# A nanobody on the sheet of a BolA family protein

The surface this nanobody covers is mostly one face of a β-sheet in a BolA family transcriptional regulator. Valine, isoleucine, alanine and methionine form a nonpolar patch there, bordered by polar and charged residues from the strands and nearby helices.

Target sequence: MPHDPLPPTGPVAARLQQKLLAAFAPAEVIVQDDSAKHAGHAGAPAGGESHFSVVVISPQFEGLSRVDRQRRINTVLADELAGPVHALALMARTPAEVGG

Starting nanobody: QVQLQESGGGLVQPGGSLRLSCAASGLTIRENAIGWFRQAPGKEREFVAMIFAFFDRTDYADSVKGRFTISRDNGKNTVYLQMDSLKPEDTAVYYCAASSGFRRGLTDPSKYDSWGQGTQVTVSS

Structure prediction before any mutation:
């Protein structure tokens, strides 16, 4: 279907997806590289992969506040956030919250 | 409570333009897929266009590509459908709809949780 998010296209995006799938299993994870929208800013890395939008759907988020969900995701991605990822927009949901 | 309110419909000549608005309350358009569907008398509701603002993704039915443009204003929590080069076959009631997910099949009306009341678009000489 033409509205489906594209699969990860680079090594950082693939690593984000792999780590999130493993940490929040059973999970649906979508990673989008937004770096083209930020190209040309001072300090933006050449070659992209610095800005991402990520959706994680997992029953592991049941009973957690949105802040706690974000904290858990940030813990899983600590290395990437300390390195190549400069900005990360997150939607963390349970299956029930997305019509499950 | 989610509410979607369409506006901007009317009567227009072939080749003309209209801009529809869908104002949302009870949800944020940034975190929901918002679609436009249309229904002509005696026909099933059909997909027109969709936007999922979180990923900046849009999609269009083949019949409207190049003529219609979906956009949004997150600050006003409103989605727009700019309709150019209108044809008589575009005559229909236009509905906006929201889905709380980003699931496959968002061209399918059954995937949308919330619906507006609709606004009539009539393209006639």
């Amino acid at each position: 279907m033409p509205h489906d998010p594209l699969p990860p296209t680079g090594p950082v995006a693939a690593r984000l997806q792999q780590k999130l799938l493993a940490a929040f299993a059973p999970a649906e994870v979508i990673v989008q590289d937004d770096s083209a929208k930020h190209a040309g800013h001072a300090g933006a890395p050449a070659g992209g992969e610095s800005h991402f939008s990520v959706v994680v759907i997992s029953p592991q988020f049941e009973g957690l506040s949105r802040v706690d969900r974000q904290r858990r995701i940030n813990t899983v991605l600590a290395d990437e956030l300390a390195g190549p990822v400069h900005a990360l927009a997150l939607m963390a949901r349970t299956p029930a919250e997305v019509g499950g | 409570q989610v509410q979607l309110q369409e506006s901007g419909g009317g009567l227009v000549q072939p080749g003309g333009s209209l801009r529809l608005s869908c104002a949302a309350s009870g949800l944020t358009i940034r975190e929901n897929a918002i679609g436009w569907f249309r229904q002509a008398p005696g026909k099933e509701r059909e997909f027109v266009a969709m936007i999922f603002a979180f990923f900046d993704r849009t999609d269009y039915a083949d019949s409207v590509k190049g003529r219609f443009t979906i956009s949004r204003d997150n600050g006003k929590n409103t989605v727009y459908l700019q309709m150019d080069s209108l044809k008589p076959e575009d005559t229909a009631v236009y509905y906006c709809a929201a889905s709380s997910g980003f699931r496959r099949g968002l061209t399918d009306p059954s995937k949308y949780d919330s619906w507006g009341q609709g606004t009539q678009v009539t393209v006639s000489s």

All structures and binding effects described here are computed, not measured. Numbering is sequential along each chain and follows no antibody scheme. Each step edits the parent, the best binder so far, and a "position" always belongs to the binder.

## CDR2 and the face of the sheet

Step 1 makes two edits: M to N at position 50 and F to I at position 54. The methionine has no steady target contact, while the phenylalanine lies across two target strands, on S53, V54, V55, A89, L90 and M91. Which is predicted to bind more tightly, variant or parent?

The parent, by far, so it stays. The variant cannot be placed reliably on the target. Isoleucine probably covers the strands less well than a flat ring, though the other edit may contribute.

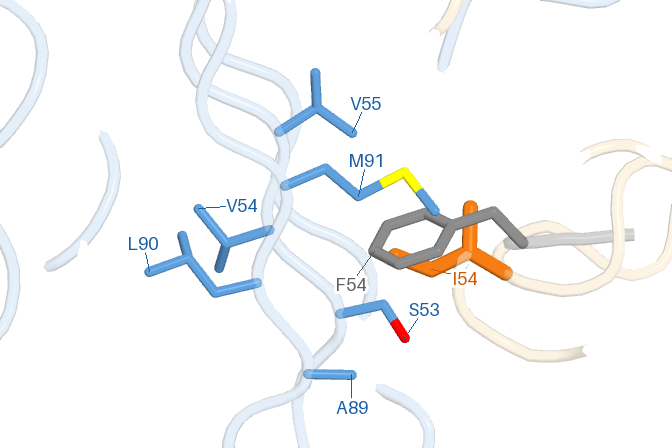
F to I at position 54 near target V55, A89 and M91, with the old side chain gray, the new one orange and the target's residues blue. Only one of the repeated predictions is pictured each time, with dashes for its possible hydrogen bonds; the discussion ignores those that don't recur across predictions.

Step 2 is F to G at position 55, where phenylalanine rests against target I30, Q32, S53 and V55 and makes a backbone hydrogen bond to Q32. Is this variant predicted to outperform the parent?

No, it falls far short, with no dependable binding geometry. Glycine removes the side chain and loosens the backbone, and either could cost the loop its grip.

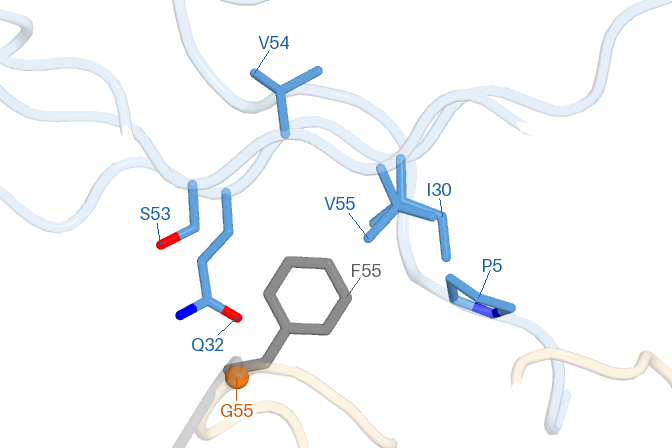
F to G at position 55, beside target I30, Q32, S53 and V55.

Step 3 combines R to I at position 30 with F to Y at position 54. The arginine grazes target A89, and the phenylalanine spans the two strands. How would the interaction change?

It is predicted to weaken greatly, leaving no clear pose. Tyrosine keeps the ring, so the patch may have no room or partner for its hydroxyl, but the edits are not separated.

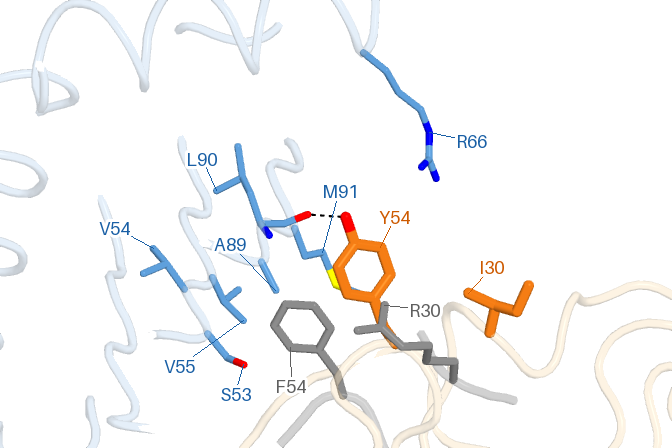
F to Y at position 54 and R to I at position 30, with target V55, R66, A89 and M91.

Step 4 pairs F to I at position 54, on the sheet, with L to E at position 106, which has no lasting target contact. Does variant or parent have the tighter modelled binding?

The parent does, by a wide margin, and the variant's placement is uncertain. Two similar losses sharing the isoleucine point toward position 54.

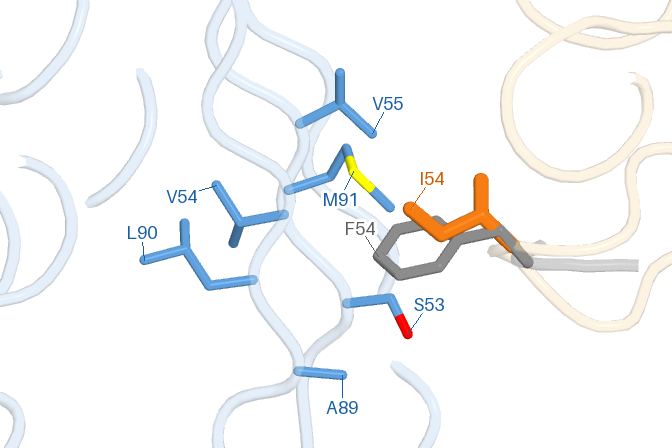
F to I at position 54, over target S53 to V55 and A89 to M91.

Step 5 makes A to P at position 53 and F to G at position 55. Only the phenylalanine holds steady contacts, around target I30 and Q32. Should this variant beat the parent?

No, predicted binding is weaker, and no reliable pose emerges. Any stiffening from proline apparently cannot replace the missing side chain.

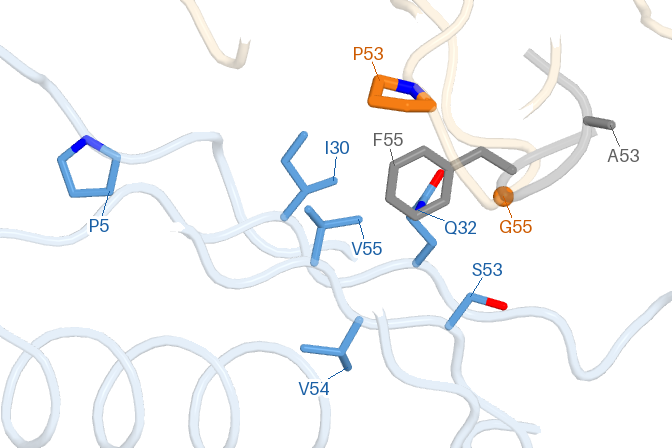
F to G at position 55 and A to P at position 53, near target I30, Q32 and V55.

Step 6 replaces both adjacent rings lying on the sheet: F to R at position 54 and F to K at position 55. What would this do to binding?

It would weaken it sharply, according to the prediction, and the complex is left unresolved. Charged groups are costly to strip of water, and this patch probably offers little in return.

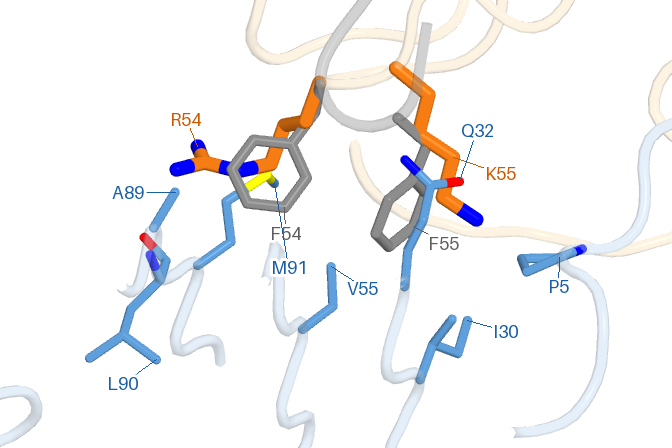
F to R at position 54 and F to K at position 55, laid onto the parent's pose near target I30, V55 and M91.

Step 7 is F to N at position 54 alone, replacing the ring that covers target V55 and M91. Which design is expected to hold more tightly?

The parent, by a long way. The variant has no trustworthy pose. This isolates position 54, where a small polar amide seems unable to replace broad nonpolar packing.

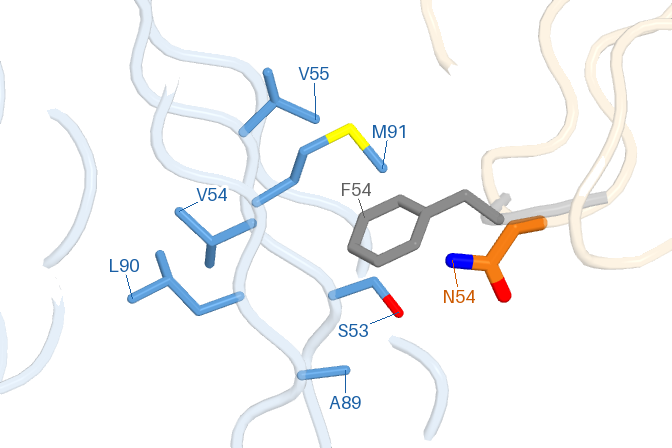
F to N at position 54, with target V55, A89, L90 and M91.

## CDR3 and the surroundings of the patch

Step 8 makes F to Y at position 102 and L to F at position 106. The original ring touches target I30, V55 and I57, while the leucine has no steady partner. Is the variant predicted to outperform the parent?

No, the two are on par, and the parent stays. The tyrosine keeps those contacts, adds target E28 and V98, and hydrogen-bonds to E28. The new phenylalanine just brushes target D4. The added bond may merely repay the cost of displacing water.

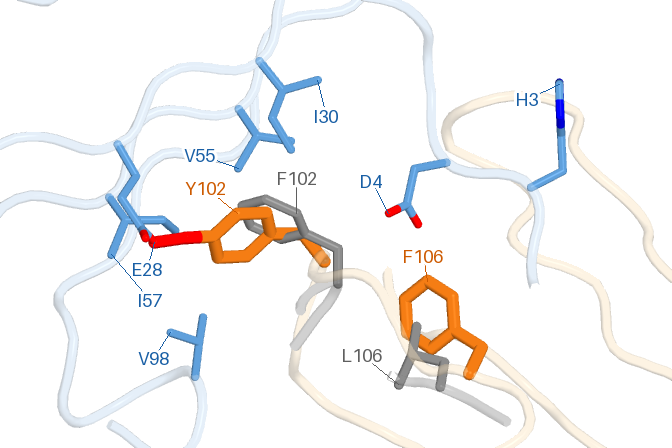
F to Y at position 102 and L to F at position 106, with target D4, E28, I57 and V98.

Step 9 combines F to N at position 55, which covers target I30 and Q32, with D to K at position 113, which lacks steady contacts. How would the interaction respond?

It is predicted to weaken greatly, with no settled pose. Lost packing at position 55 is the likelier cause, although the charge reversal cannot be excluded.

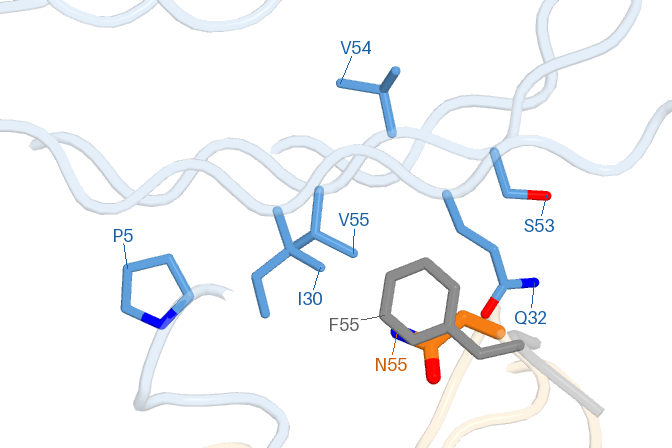
F to N at position 55, beside target I30, Q32 and V55.

Step 10 makes D to F at position 59 and L to S at position 106. Neither original residue touches the target consistently. Which should bind more tightly, variant or parent?

The parent is predicted to, and the variant cannot be positioned with confidence. The contacts do not explain this loss.

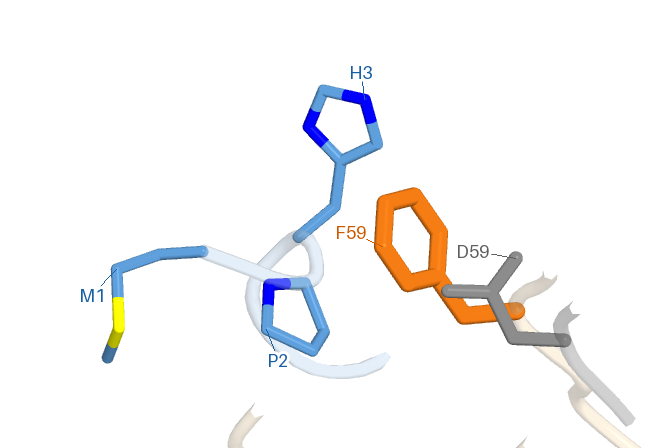
D to F at position 59, with target M1, P2 and H3.

Step 11 makes R to F at position 30 and G to V at position 101. The old residues lightly touch target A89 and V98, respectively. Is it fair to expect better binding?

No, predicted binding is about the same, so neither edit is kept. Position 30 loses its light contact, the valine still only grazes target V98, and binder F102 comes off target I30. The extra nonpolar bulk seems to find little to cover.

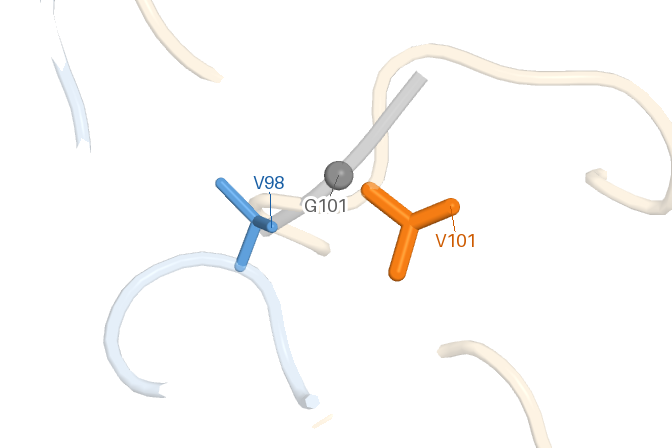
G to V at position 101, next to target V98.

Step 12 makes S to A at position 100 and G to S at position 101. The original serine skims target E97 and V98 at the end of a helix, and the glycine skims V98. How would the interaction change?

It is predicted to strengthen greatly, and the variant becomes the parent. The alanine keeps the light contacts, while the new serine hydrogen-bonds to the backbone of target V98. Helix ends often expose backbone groups, so this bond plausibly helps, but the credit belongs to the pair.

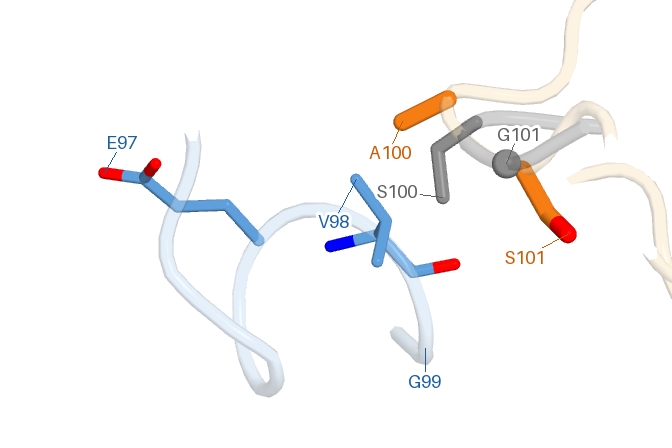
S to A at position 100 and G to S at position 101, with target E97, V98 and G99.

## The strands and the end of the helix

Step 13 is F to Q at position 55. In this parent the ring touches target P5, I30, Q32, S53 and V55, and the backbone bond to Q32 persists. Which design has the tighter computed binding?

The parent, by far. Glutamine retains only the contact with target I30. Binder D56 takes up contact with target Q32 but sits near the like charge of target D34, and binder F52 leaves target M91. The loop seems to shift without a nonpolar anchor.

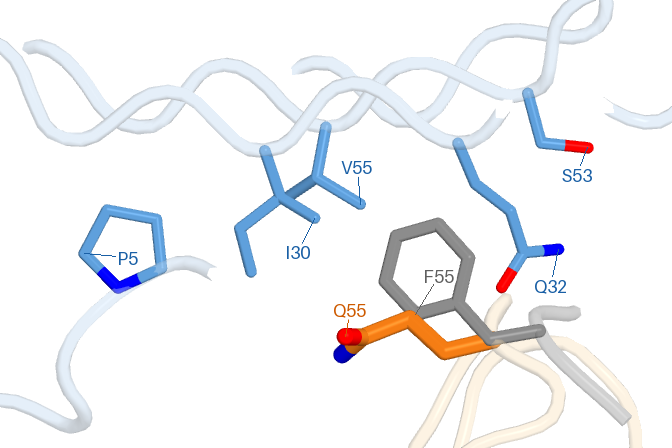
F to Q at position 55, among target P5, I30, Q32, S53 and V55.

Step 14 makes S to A at position 101 and R to N at position 103. The serine bonds to the backbone of target V98, and the arginine forms a salt bridge with target E28. Is the variant predicted to do better?

No, it underperforms. Alanine only brushes target V98, and asparagine grazes target H3 and E28. Binder R104 gains a salt bridge with target D4, apparently too little to offset both lost polar links.

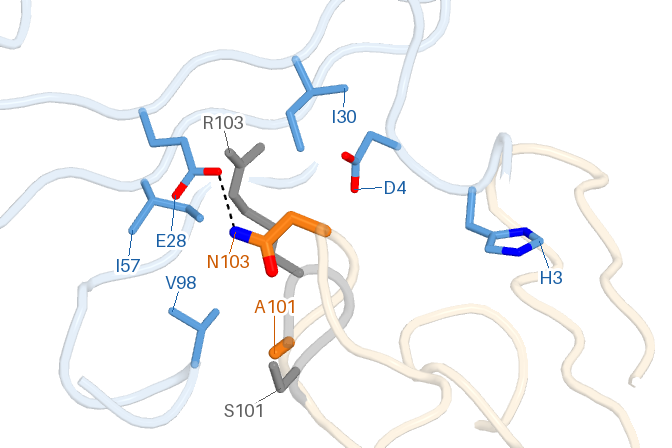
R to N at position 103 and S to A at position 101, with target H3, D4, E28 and V98.

Step 15 joins F to Y at position 54, still spanning the two strands, with R to Q at position 57, where arginine touches target D4 and bonds to its backbone. What would happen to binding?

It is expected to weaken greatly, and the pose becomes unreliable. Both variants with tyrosine at position 54 fare badly, which casts suspicion on the hydroxyl without isolating it.

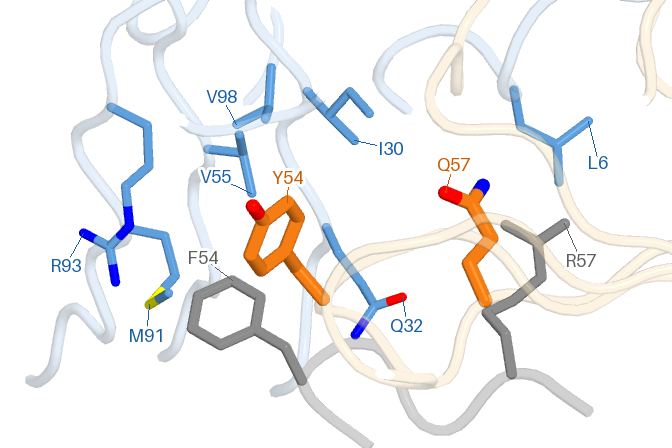
F to Y at position 54 and R to Q at position 57, with target I30, Q32, V55 and M91.

Step 16 makes R to L at position 30 and F to L at position 55. The arginine just reaches target A89, and the ring covers target P5, I30, Q32, S53 and V55. Which is predicted to bind more tightly?

The variant is, and both edits carry forward. Binder L30 has no steady contact. Binder L55 keeps target I30, Q32 and V55, along with the backbone bond to Q32. Position 55 thus appears to need nonpolar packing without needing a ring, though either edit could supply the gain.

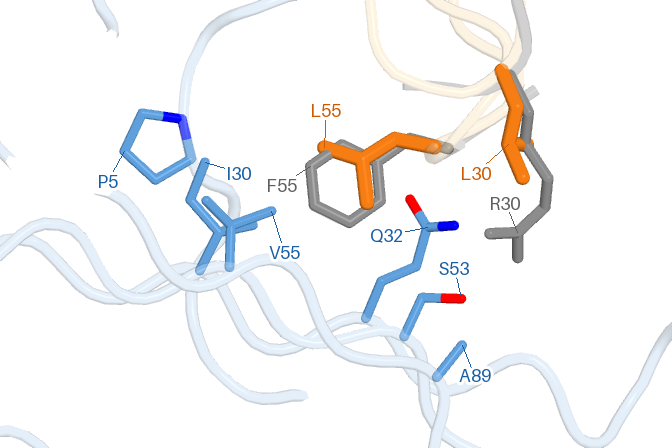
F to L at position 55 and R to L at position 30, with target I30, Q32, V55 and A89.

Step 17 is S to I at position 101, replacing the hydroxyl bonded to the backbone of target V98. Does it outperform the new parent in the prediction?

No, it does worse. Isoleucine rests against target V98 and G99 without the hydrogen bond. A bulky nonpolar group probably suits this exposed backbone less well.

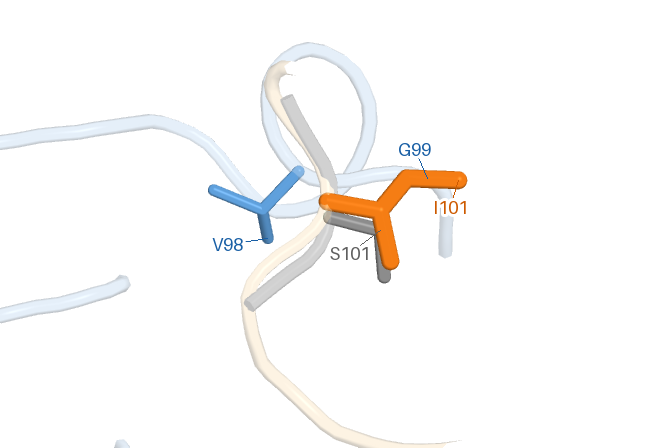
S to I at position 101, beside target V98 and G99.

Step 18 makes L to N at position 55 and L to G at position 106. The first leucine lies on target I30, Q32 and V55, and the second now touches target H3. How would the interaction change?

It is predicted to weaken severely, with no credible pose. Asparagine is close to leucine in size, suggesting that polarity is the trouble, though the glycine may add to it.

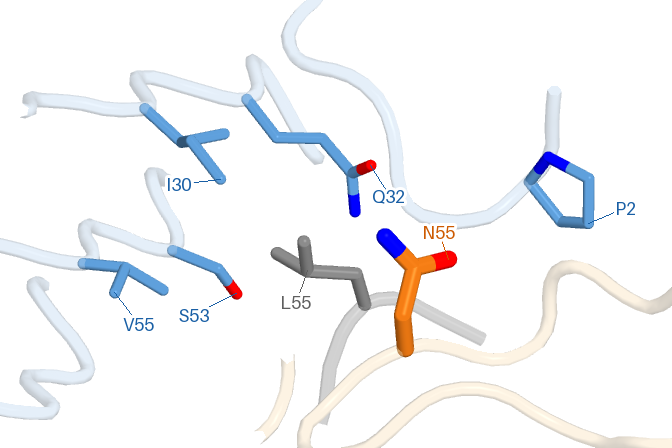
L to N at position 55, laid onto the parent's pose near target I30, Q32 and V55.

Step 19 is S to D at position 101, where serine bonds to the backbone of target V98. Which has the tighter predicted binding, variant or parent?

The variant does, and it becomes the parent. Aspartate sits against target V98, and binder R103 now bonds to that residue's backbone instead of target G100's. Binder R57 loses its contacts with target P2. The aspartate may help orient binder R103, and serine's own bond is evidently dispensable.

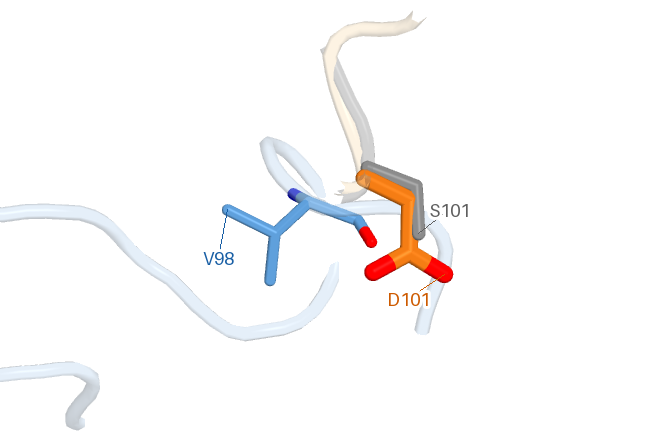
S to D at position 101, next to target V98.

## The whole interface

The best design carries R to L at position 30, F to L at position 55, S to A at position 100 and G to D at position 101. It is predicted to bind far better than the start, with a confidently modelled interface.

Its sequence: QVQLQESGGGLVQPGGSLRLSCAASGLTILENAIGWFRQAPGKEREFVAMIFAFLDRTDYADSVKGRFTISRDNGKNTVYLQMDSLKPEDTAVYYCAASADFRRGLTDPSKYDSWGQGTQVTVSS

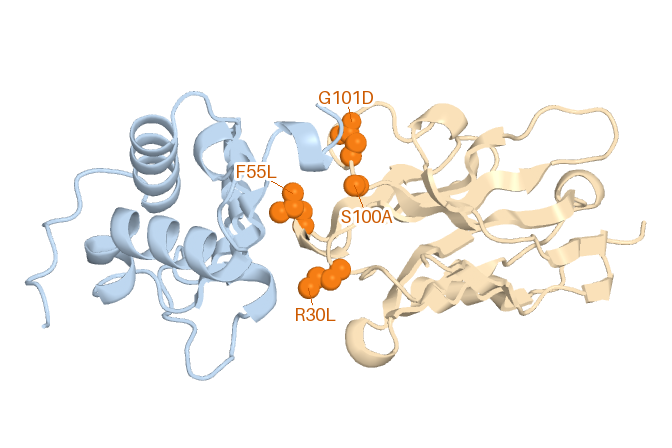
The final complex, with the target pale blue, the binder pale orange and side chains that differ from the start as orange spheres.

The predictions favor a nonpolar center: phenylalanine at position 54 across the target strands bearing V55 and M91, and leucine or phenylalanine at position 55 against target I30, Q32 and V55. Binder F52 and F102 extend this packing, and position 102 appears to tolerate tyrosine.

Around that center, the modelled charges are complementary. Binder E31 pairs with target R66 and R93, and binder D56 with target K37, though neither is tested by an edit. Binder R103 pairs with target E28. Near target V98, the predictions favor a small polar residue at position 101, aspartate over serine, in designs with alanine at position 100.

They disfavor polar or charged side chains at positions 54 and 55, glycine at 55, isoleucine at 101 and probably at 54, and removing the polar links at positions 101 and 103 together.